# Antibody substitutions against a RelE/ParE family toxin

The surface this antibody Fv covers is mostly helical, a mix of aromatic, aliphatic and polar side chains with several lysines, bordered by a short strand and loops. It belongs to a type II toxin-antitoxin system RelE/ParE family toxin from Saprospirales.

Target sequence: MALRLEWTERAIIHLEELLNYWEDRNASKTYSLKLYSWIQTALKLLSYYPKSGRKTDNKRLFKKTVKDYFIYYTFDTNTLTIIAIIDIRRDPEYLKKFENIKIRH

Starting design: VH: QVQLVQSGAEVKKPGASVKVSCKASGYIFDDDFFSWVRQAPGQGLEWMGWISLDGSIINYAQKLQGRVTMTTDTSTSTAYMELRSLRSDDTAVYYCARGEANNPLYSDLWGRGTLVTVSS VL: DIQMTQSPSSVSASVGDRVTITCRASQGIINWLAWYQQKPGKAPKLLIYAAFILQSGVPSRFSGSGSGTDFTLTISSLQPEDFATYYCQQGDDLPFTFGGGTKVEIK

Co-folded model of the target and the binder:
């Protein structure tokens, strides 16, 4: 059974920001539609195979790469929660710091 | 440039097994998928199953469950498909295809195909 | 299994013609659909994914539309290299089934 997807407010904002960024930069929706589709496809597969992403140093936080982004998520027996979507080219210190943030169920 | 190089054509008798290889020449990621699709002469495409290169995800078409095994060797970026208990209606061209990790549901790279002929 | 029904099974057309091919799913698949082109003796080639997104390197005369159960591939101005068989494939649920194909032939 596929897990139910839930989004944090942070992750929703990240998604909106990254899509708007590419639409504004390219003056077109062409790439943002592709990127959205790639994100949707990754989430579909994660809902069936939540362990297919990579574990972070935070044992409850997983990440999945989609193009230039990490999708950070957690899951339990019924639900997969999208925590954040962050550009993988961010300062390595920022990414490491984020991955050490405590996640509570 | 990435290419999928498949093993050569095979002729088999009913009841035998066949193992087809598919080697990625070029860079491929551990979470890319290999799909196997077959096509009987003059017929359409039939999805057989898929496997991620790291082996963490494997699914077979229900019709083939019990007769097919898909494996990978990550050190050589090679996927394998073995079909057992062959029947004459297994005669087909067997394709391997890659779905890249960003877009794995859709096969953006295909091998040239391997003809497997099953005749009594 | 989700059944994918393509129509027509074949179409005769001339260079420059607009060609429309349809694909219907036996249940809703949202936009989890791809279109492939296959020439005789060759492997299939991905044209369109997610119902409407053009794969890199595919000419803009190819377009896809639809959602739910009914999908269309359109070639706006047929070229000599477009005579081929076209397949849809759903990516919503395992097994990821193909349609029966539509052969586009020279008139």
């Amino acid at each position: 059974m596929a897990l139910r997807l839930e989004w944090t407010e942070r992750a929703i904002i990240h998604l909106e920001e990254l899509l708007n960024y590419w639409e504004d930069r390219n003056a077109s929706k062409t790439y943002s539609l592709k990127l959205y589709s790639w994100i949707q496809t990754a989430l579909k597969l994660l809902s069936y195979y939540p362990k297919s992403g990579r574990k972070t140093d935070n044992k409850r936080l997983f990440k999945k790469t989609v193009k230039d982004y990490f999708i950070y998520y957690t899951f339990d027996t019924n639900t997969l929660t999208i925590i954040a979507i962050i550009d993988i080219r961010r300062d390595p210190e920022y990414l490491k710091k984020f991955e050490n943030i405590k996640i509570r169920h | 440039q990435v290419q999928l190089v498949q093993s050569g054509a095979e002729v088999k008798k009913p009841g035998a097994s066949v193992k087809v290889s598919c080697k990625a020449s070029g860079y491929i990621f551990d979470d890319d998928f290999f799909s196997w699709v077959r096509q009987a002469p003059g017929q359409g495409l039939e999805w057989m199953g898929w496997i991620s290169l790291d082996g963490s995800i494997i699914n077979y078409a229900q019709k083939l469950q019990g007769r097919v095994t898909m494996t990978t060797d990550t050190s050589t970026s090679t996927a394998y498909m073995e079909l057992r208990s062959l029947r004459s209606d297994d005669t087909a061209v067997y394709y391997c295809a890659r779905g890249e990790a960003n877009n794995p549901l859709y096969s953006d790279l295909w091998g040239r195909g391997t003809l497997v002929t099953v005749s009594s | 299994d989700i059944q994918m029904t393509q129509s027509p099974s074949s179409v005769s057309a001339s260079v420059g013609d607009r060609v429309t091919i349809t694909c219907r799913a036996s249940q809703g698949i949202i936009n989890w659909l791809a279109w492939y082109q296959q020439k005789p003796g060759k492997a299939p080639k991905l044209l369109i994914y997610a119902a409407f997104i053009l794969q890199s390197g595919v000419p803009s005369r190819f377009s896809g539309s639809g959602s739910g159960t009914d999908f269309t591939l359109t070639i706006s101005s047929l070229q000599p290299e477009d005579f081929a068989t076209y397949y849809c494939q759903q990516g919503d649920d395992l097994p990821f089934t193909f349609g029966g194909g539509t052969k586009v032939e020279i008139k």

Binder residues carry the prefix VH or VL and are numbered sequentially along each chain, without an antibody numbering scheme. Residues with no prefix are the target's. The helical part of the site runs from L33 to Y48, K64 to V66 lie in the strand, and Y49, S52 and K67 sit in loops.

All structures and binding changes here are computed predictions, and none has been measured. Each trial modifies the running best, initially the starting design, and is compared with it.

## Trial 1: VH N102D

Q: What does VH N102D do in CDR-H3?

A: The design is predicted to bind worse. Both side chains lie against V66 and K67, but asparagine hydrogen bonds to the K67 backbone, whereas aspartate forms a salt bridge with that lysine. The backbone bond appears to be worth more than the charge pair.

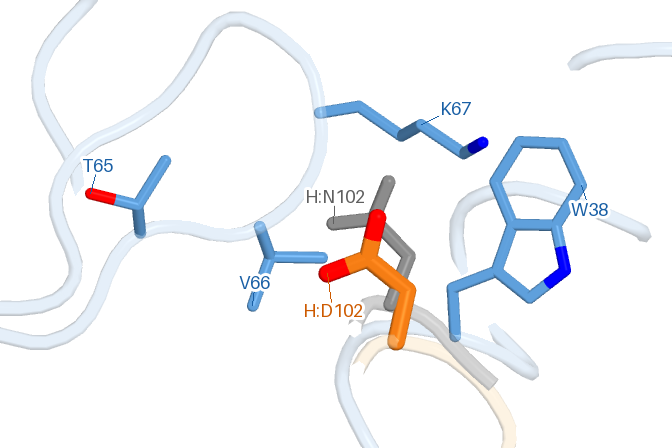
VH N102D near W38, T65, V66 and K67, with the old side chain in gray, the new one in orange and target residues in blue. Dashes in these pictures mark polar contacts in a single prediction; a bond that most other predictions lack is treated as absent in the text.

## Trial 2: VL Y49F

Q: How does the framework substitution VL Y49F fare?

A: Predicted binding is essentially unchanged. The tyrosine hydrogen bonds to W38, while phenylalanine, lacking the hydroxyl, only grazes S37 and W38. That bond seems dispensable, and the starting design stays.

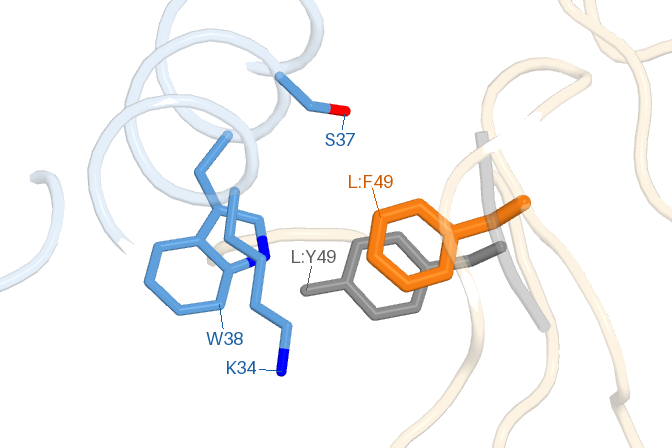
VL Y49F beside K34, S37 and W38.

## Trial 3: VH N103D + VH L105I

Q: What follows from VH N103D + VH L105I, both in CDR-H3?

A: The modelled interface deteriorates sharply. VH N103 originally rests against W38, and VH L105 against T41 and K44, but the variant cannot be placed reliably on the target. A charge beside the tryptophan or a β-branched side chain against the helix could be responsible; the pair does not reveal which.

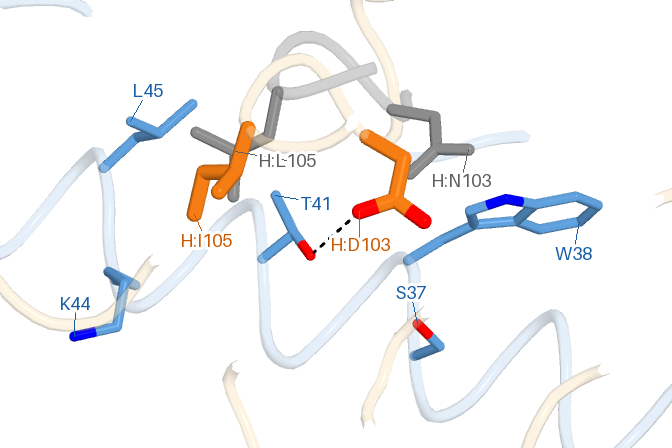
VH N103D + VH L105I with S37, W38, T41, K44 and L45.

## Trial 4: VH F33S

Q: What is the effect of VH F33S in CDR-H1?

A: This variant is expected to be a much weaker binder. The phenylalanine contacts L45, and with serine the binding position becomes uncertain. The large ring may cover the leucine, support neighbouring binder loops, or both.

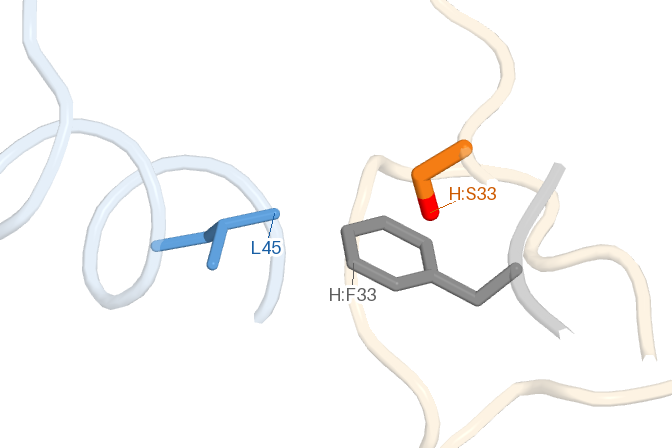
VH F33S next to L45.

## Trial 5: VL A50E

Q: How does the design respond to VL A50E in CDR-L2?

A: It is predicted to bind far worse. Alanine just brushes S37, and glutamate leaves no dependable model of the complex. There may be too little room against the helix for a long, charged side chain.

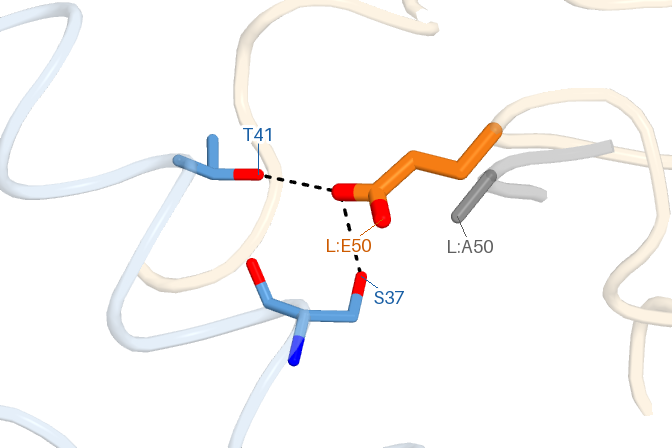
VL A50E near S37 and T41.

## Trial 6: VH F29S

Q: What happens with VH F29S in CDR-H1?

A: The modelled interface improves, and this becomes the running best. Neither side chain touches the target consistently, so direct contacts do not explain the gain. A change in loop shape is one possibility.

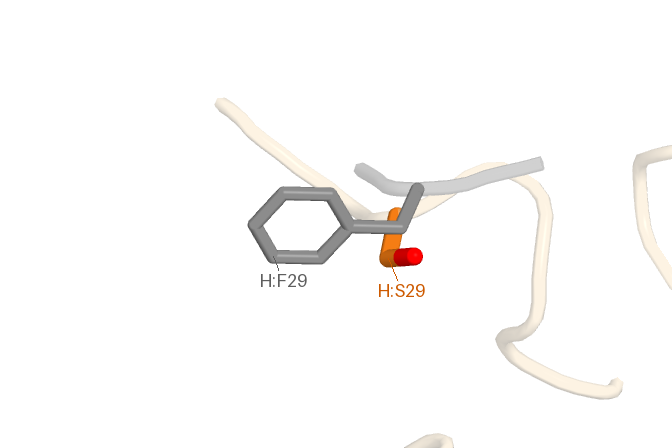
VH F29S, with no target residue close enough to be drawn.

## Trial 7: VH P104Q

Q: What does VH P104Q do in CDR-H3?

A: The result is expected to be a stronger binder and is carried forward along with VH F29S. Proline contacts T41 and L45, while glutamine keeps only L45, and VH N102 loses a contact with W38. Added contact is therefore not the explanation. Glutamine's length and neutral tip may suit the space beside L45.

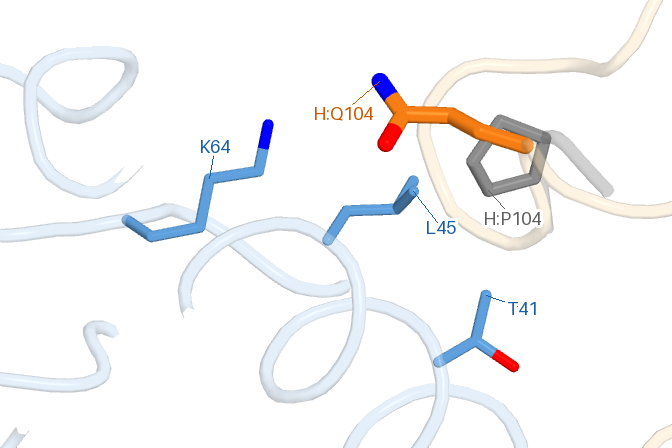
VH P104Q with T41, L45 and K64.

## Trial 8: VH Y106F + VL D92G

Q: What comes of pairing VH Y106F in CDR-H3 with VL D92G in CDR-L3?

A: The modelled interface deteriorates. A faint contact between VH Y106 and T41 disappears. VL G92 retains the hydrogen bond from its backbone to K44, but loses the one to Y48 and the K44 salt bridge. Elsewhere, VH N102 regains W38 but gives up its K67 backbone bond, and VL Y49 stops bonding to W38. Neither substitution can be blamed alone.

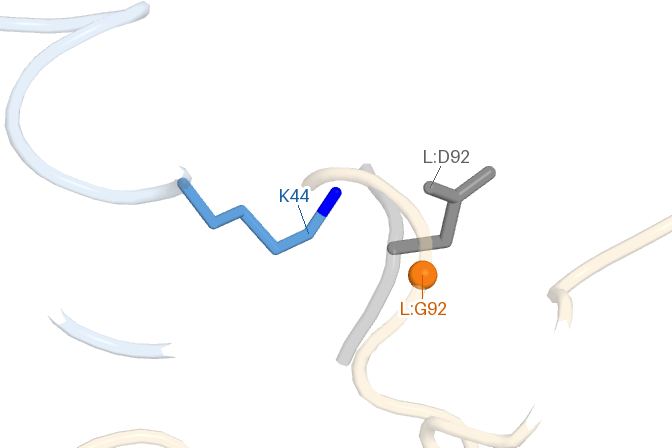
VL D92G beside K44.

## Trial 9: VH W50F

Q: How does VH W50F fare in CDR-H2?

A: Predicted binding holds level, so the running best stays. The smaller ring trades L45 for the target's Y49, while VH F33 takes up contact with L45 and VH I57 reaches S52. The neighbours appear to compensate.

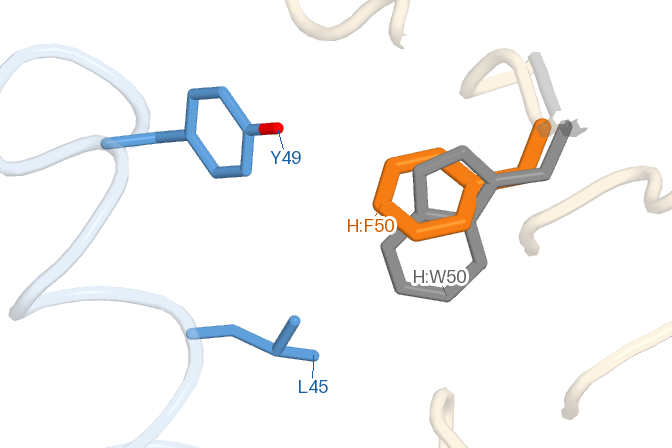
VH W50F with the target's L45 and Y49.

## Trial 10: VL D92S

Q: What is the effect of VL D92S in CDR-L3?

A: The design is predicted to bind about as well as before, and the substitution is not kept. Serine loses the K44 salt bridge and the Y48 bond, but its backbone still bonds to K44. Losing those same interactions is thus unlikely to explain trial 8 by itself.

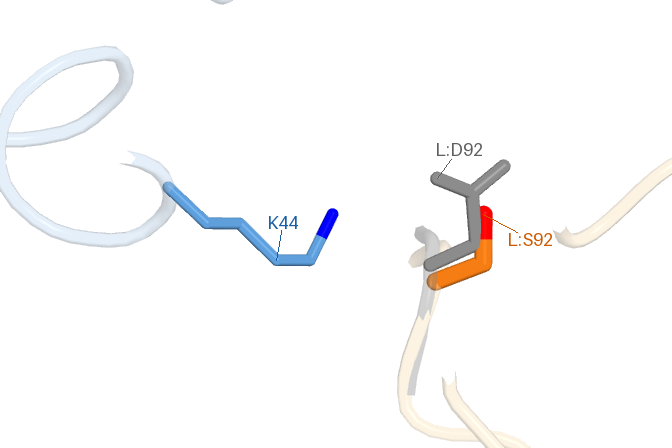
VL D92S beside K44.

## Trial 11: VL Y49F + VL D92E

Q: What follows from combining VL Y49F + VL D92E?

A: The modelled interface is neither better nor worse, and the pair is set aside. Glutamate preserves both the salt bridge and the backbone bond to K44, though not the Y48 bond. VL F49 again gives up the W38 hydrogen bond, and VL F52 gains contact with L33. Both substituted positions seem to allow some latitude.

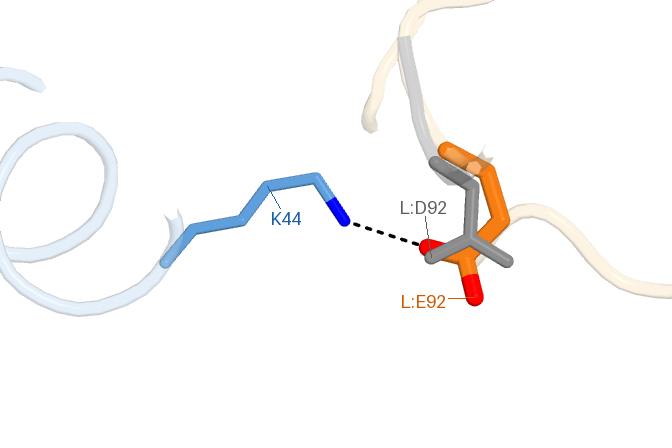
VL D92E beside K44.

## Trial 12: VH Q104N

Q: What happens when VH Q104N shortens this CDR-H3 side chain?

A: A weaker binder is expected. Asparagine still meets L45, and VH F33 joins it, but VH N102 loses both its backbone bond and its packing with K67. The bond from VL Y49 to W38 also goes. The shorter side chain may shift how the loop sits.

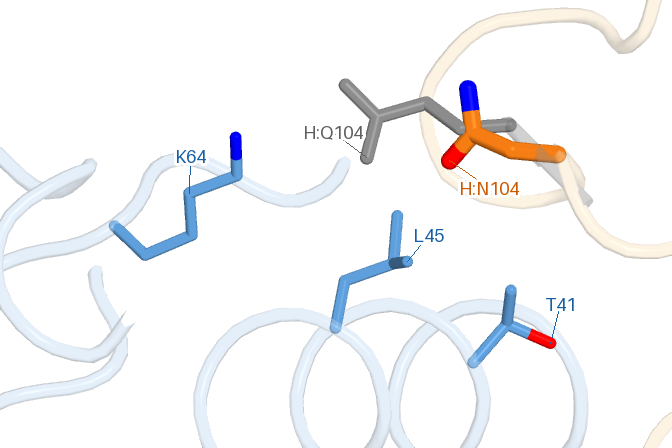
VH Q104N with T41, L45 and K64.

## Trial 13: VH L105W

Q: How does the design respond to VH L105W in CDR-H3?

A: It is predicted to bind worse. Tryptophan keeps leucine's contacts with T41 and K44, adds L45 and Y48, and hydrogen bonds to the T41 backbone. Other new contacts appear, including a bond from VH W50 to the target's Y49. However, VH N59 loses its bond to that tyrosine, and VH N102 lets go of K67. The bulky ring seems to gain local contact by displacing more useful interactions.

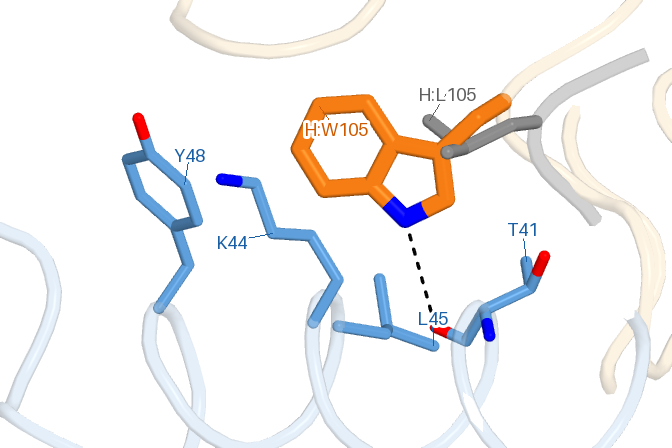
VH L105W with T41, K44, L45 and Y48.

## Trial 14: VH Q104R

Q: What does VH Q104R do in CDR-H3?

A: The modelled interface deteriorates. Arginine maintains contact with L45 but brings a positive charge close to K64, so repulsion is a likely cause.

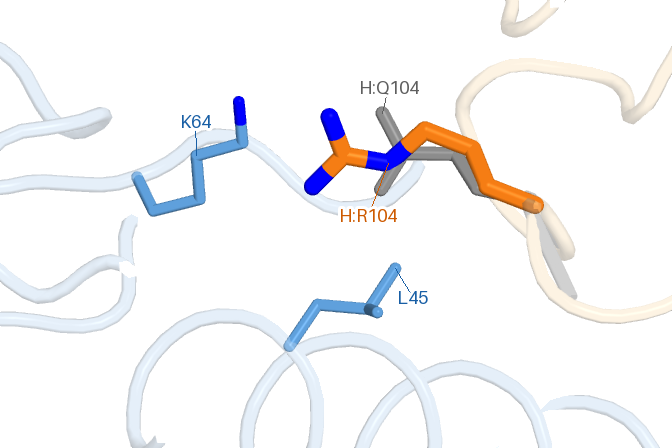
VH Q104R with L45 and K64.

## Trial 15: VL I30S + VL G91V

Q: What comes of VL I30S in CDR-L1 together with VL G91V in CDR-L3?

A: The variant is predicted to bind better, and both substitutions join the running best. VL position 30 has no lasting target contact in either form, and VL position 91 only skims K44 before and after. These contacts do not account for the gain, and neither substitution can be credited separately.

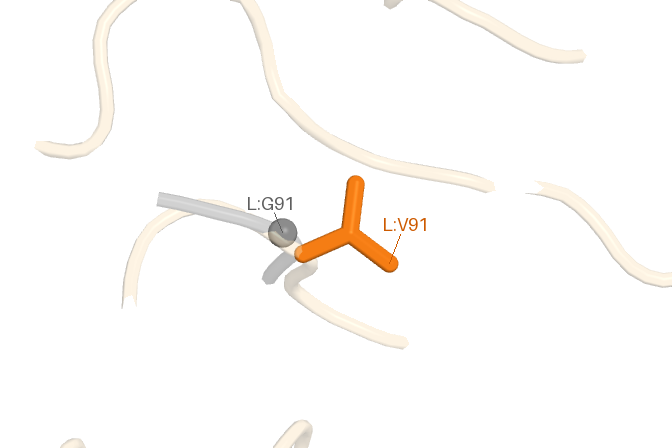
VL G91V, with no target residue near enough to be drawn.

## Trial 16: VH N102I

Q: What is the effect of VH N102I in CDR-H3?

A: The design is expected to be a weaker binder. Isoleucine touches W38, V66 and K67 but cannot make asparagine's hydrogen bond to the K67 backbone. VH L105 also loses K44 and L45. As with aspartate, the replacement contacts apparently fail to make up for that bond.

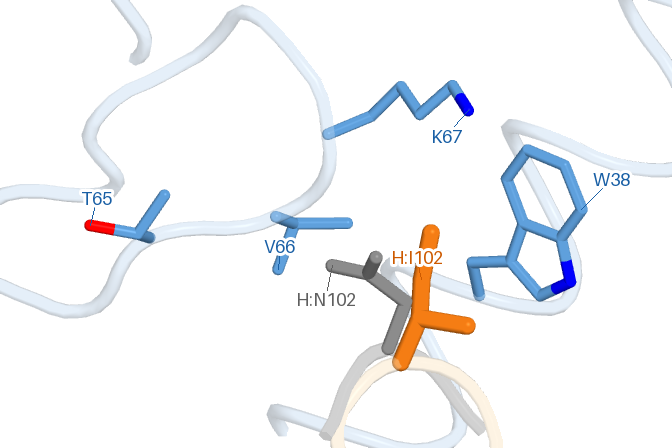
VH N102I with W38, T65, V66 and K67.

## Trial 17: VH I57F

Q: How does VH I57F fare in CDR-H2?

A: The modelled interface deteriorates. Phenylalanine keeps contact with the target's Y49 and adds S52, while VL D93 gains a hydrogen bond to Y48. VH L105, however, loses K44. The larger ring may nudge the binder into a less favorable position.

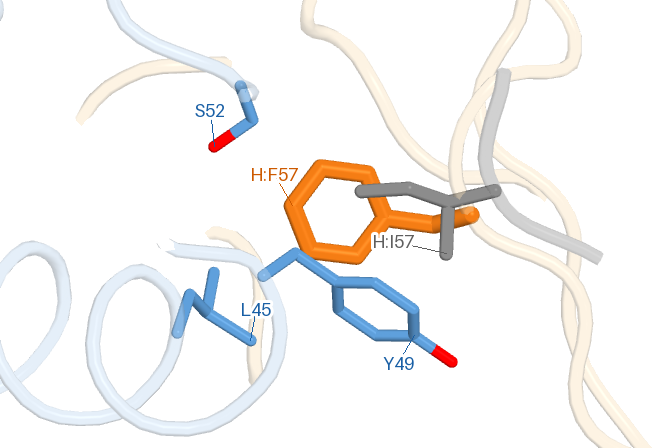
VH I57F with the target's L45, Y49 and S52.

## Trial 18: VL I53F

Q: What happens with VL I53F in CDR-L2?

A: Predicted binding stays much the same, so the running best stands. Isoleucine contacts K34, and phenylalanine extends this to L33 and S37. Covering more of this edge of the site seems to add little.

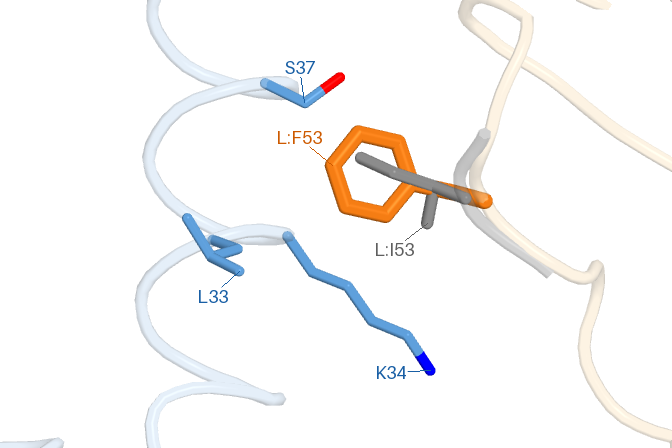
VL I53F with L33, K34 and S37.

## The overall best design

The best design comes from trial 15 and carries VH F29S + VH P104Q + VL I30S + VL G91V. It is predicted to bind far better than the start, with a confidently modelled interface.

Final design: VH: QVQLVQSGAEVKKPGASVKVSCKASGYISDDDFFSWVRQAPGQGLEWMGWISLDGSIINYAQKLQGRVTMTTDTSTSTAYMELRSLRSDDTAVYYCARGEANNQLYSDLWGRGTLVTVSS VL: DIQMTQSPSSVSASVGDRVTITCRASQGISNWLAWYQQKPGKAPKLLIYAAFILQSGVPSRFSGSGSGTDFTLTISSLQPEDFATYYCQQVDDLPFTFGGGTKVEIK

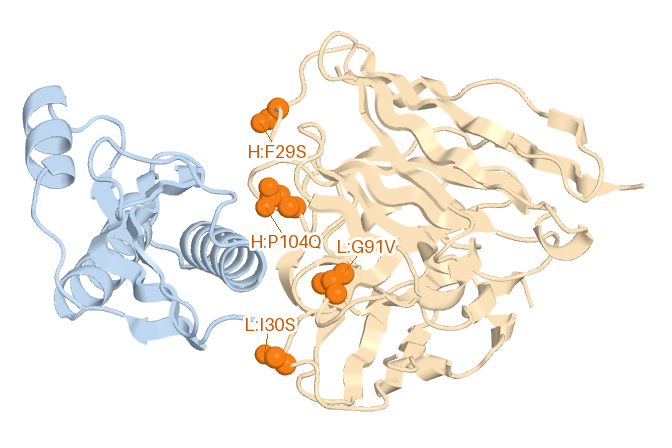
The whole final complex, with the target in pale blue, the binder in pale orange and side chains that differ from the start as orange spheres.

## What this target wants from a binder

The predictions favor close, uncharged packing along the helix. VH L105 covers T41, K44 and L45, and VL W32 lies against Q40, T41 and K44. At VH position 104, beside L45, glutamine does better than proline, the shorter asparagine or the positive arginine. VH position 50 accepts either aromatic side chain tried, while VH position 33 favors phenylalanine over serine, even though its L45 contact comes and goes.

At the margins, the models favor asparagine at VH position 102, where it bonds to the K67 backbone. VH N103 rests against W38, and VH I57 and VH N59 hold the target's Y49. The K44 salt bridge from VL D92 and the W38 hydrogen bond from VL Y49 each look optional. Serine at VH position 29 and the pair VL S30 + VL V91 are favored for reasons their contacts do not show.

The predictions argue against positive charge near K64, glutamate in place of the small VL A50, the pairs VH N103D + VH L105I and VH Y106F + VL D92G, and large rings at VH positions 57 and 105. On this surface, keeping the K67 backbone bond and the fit along the helix appears to matter more than adding contacts.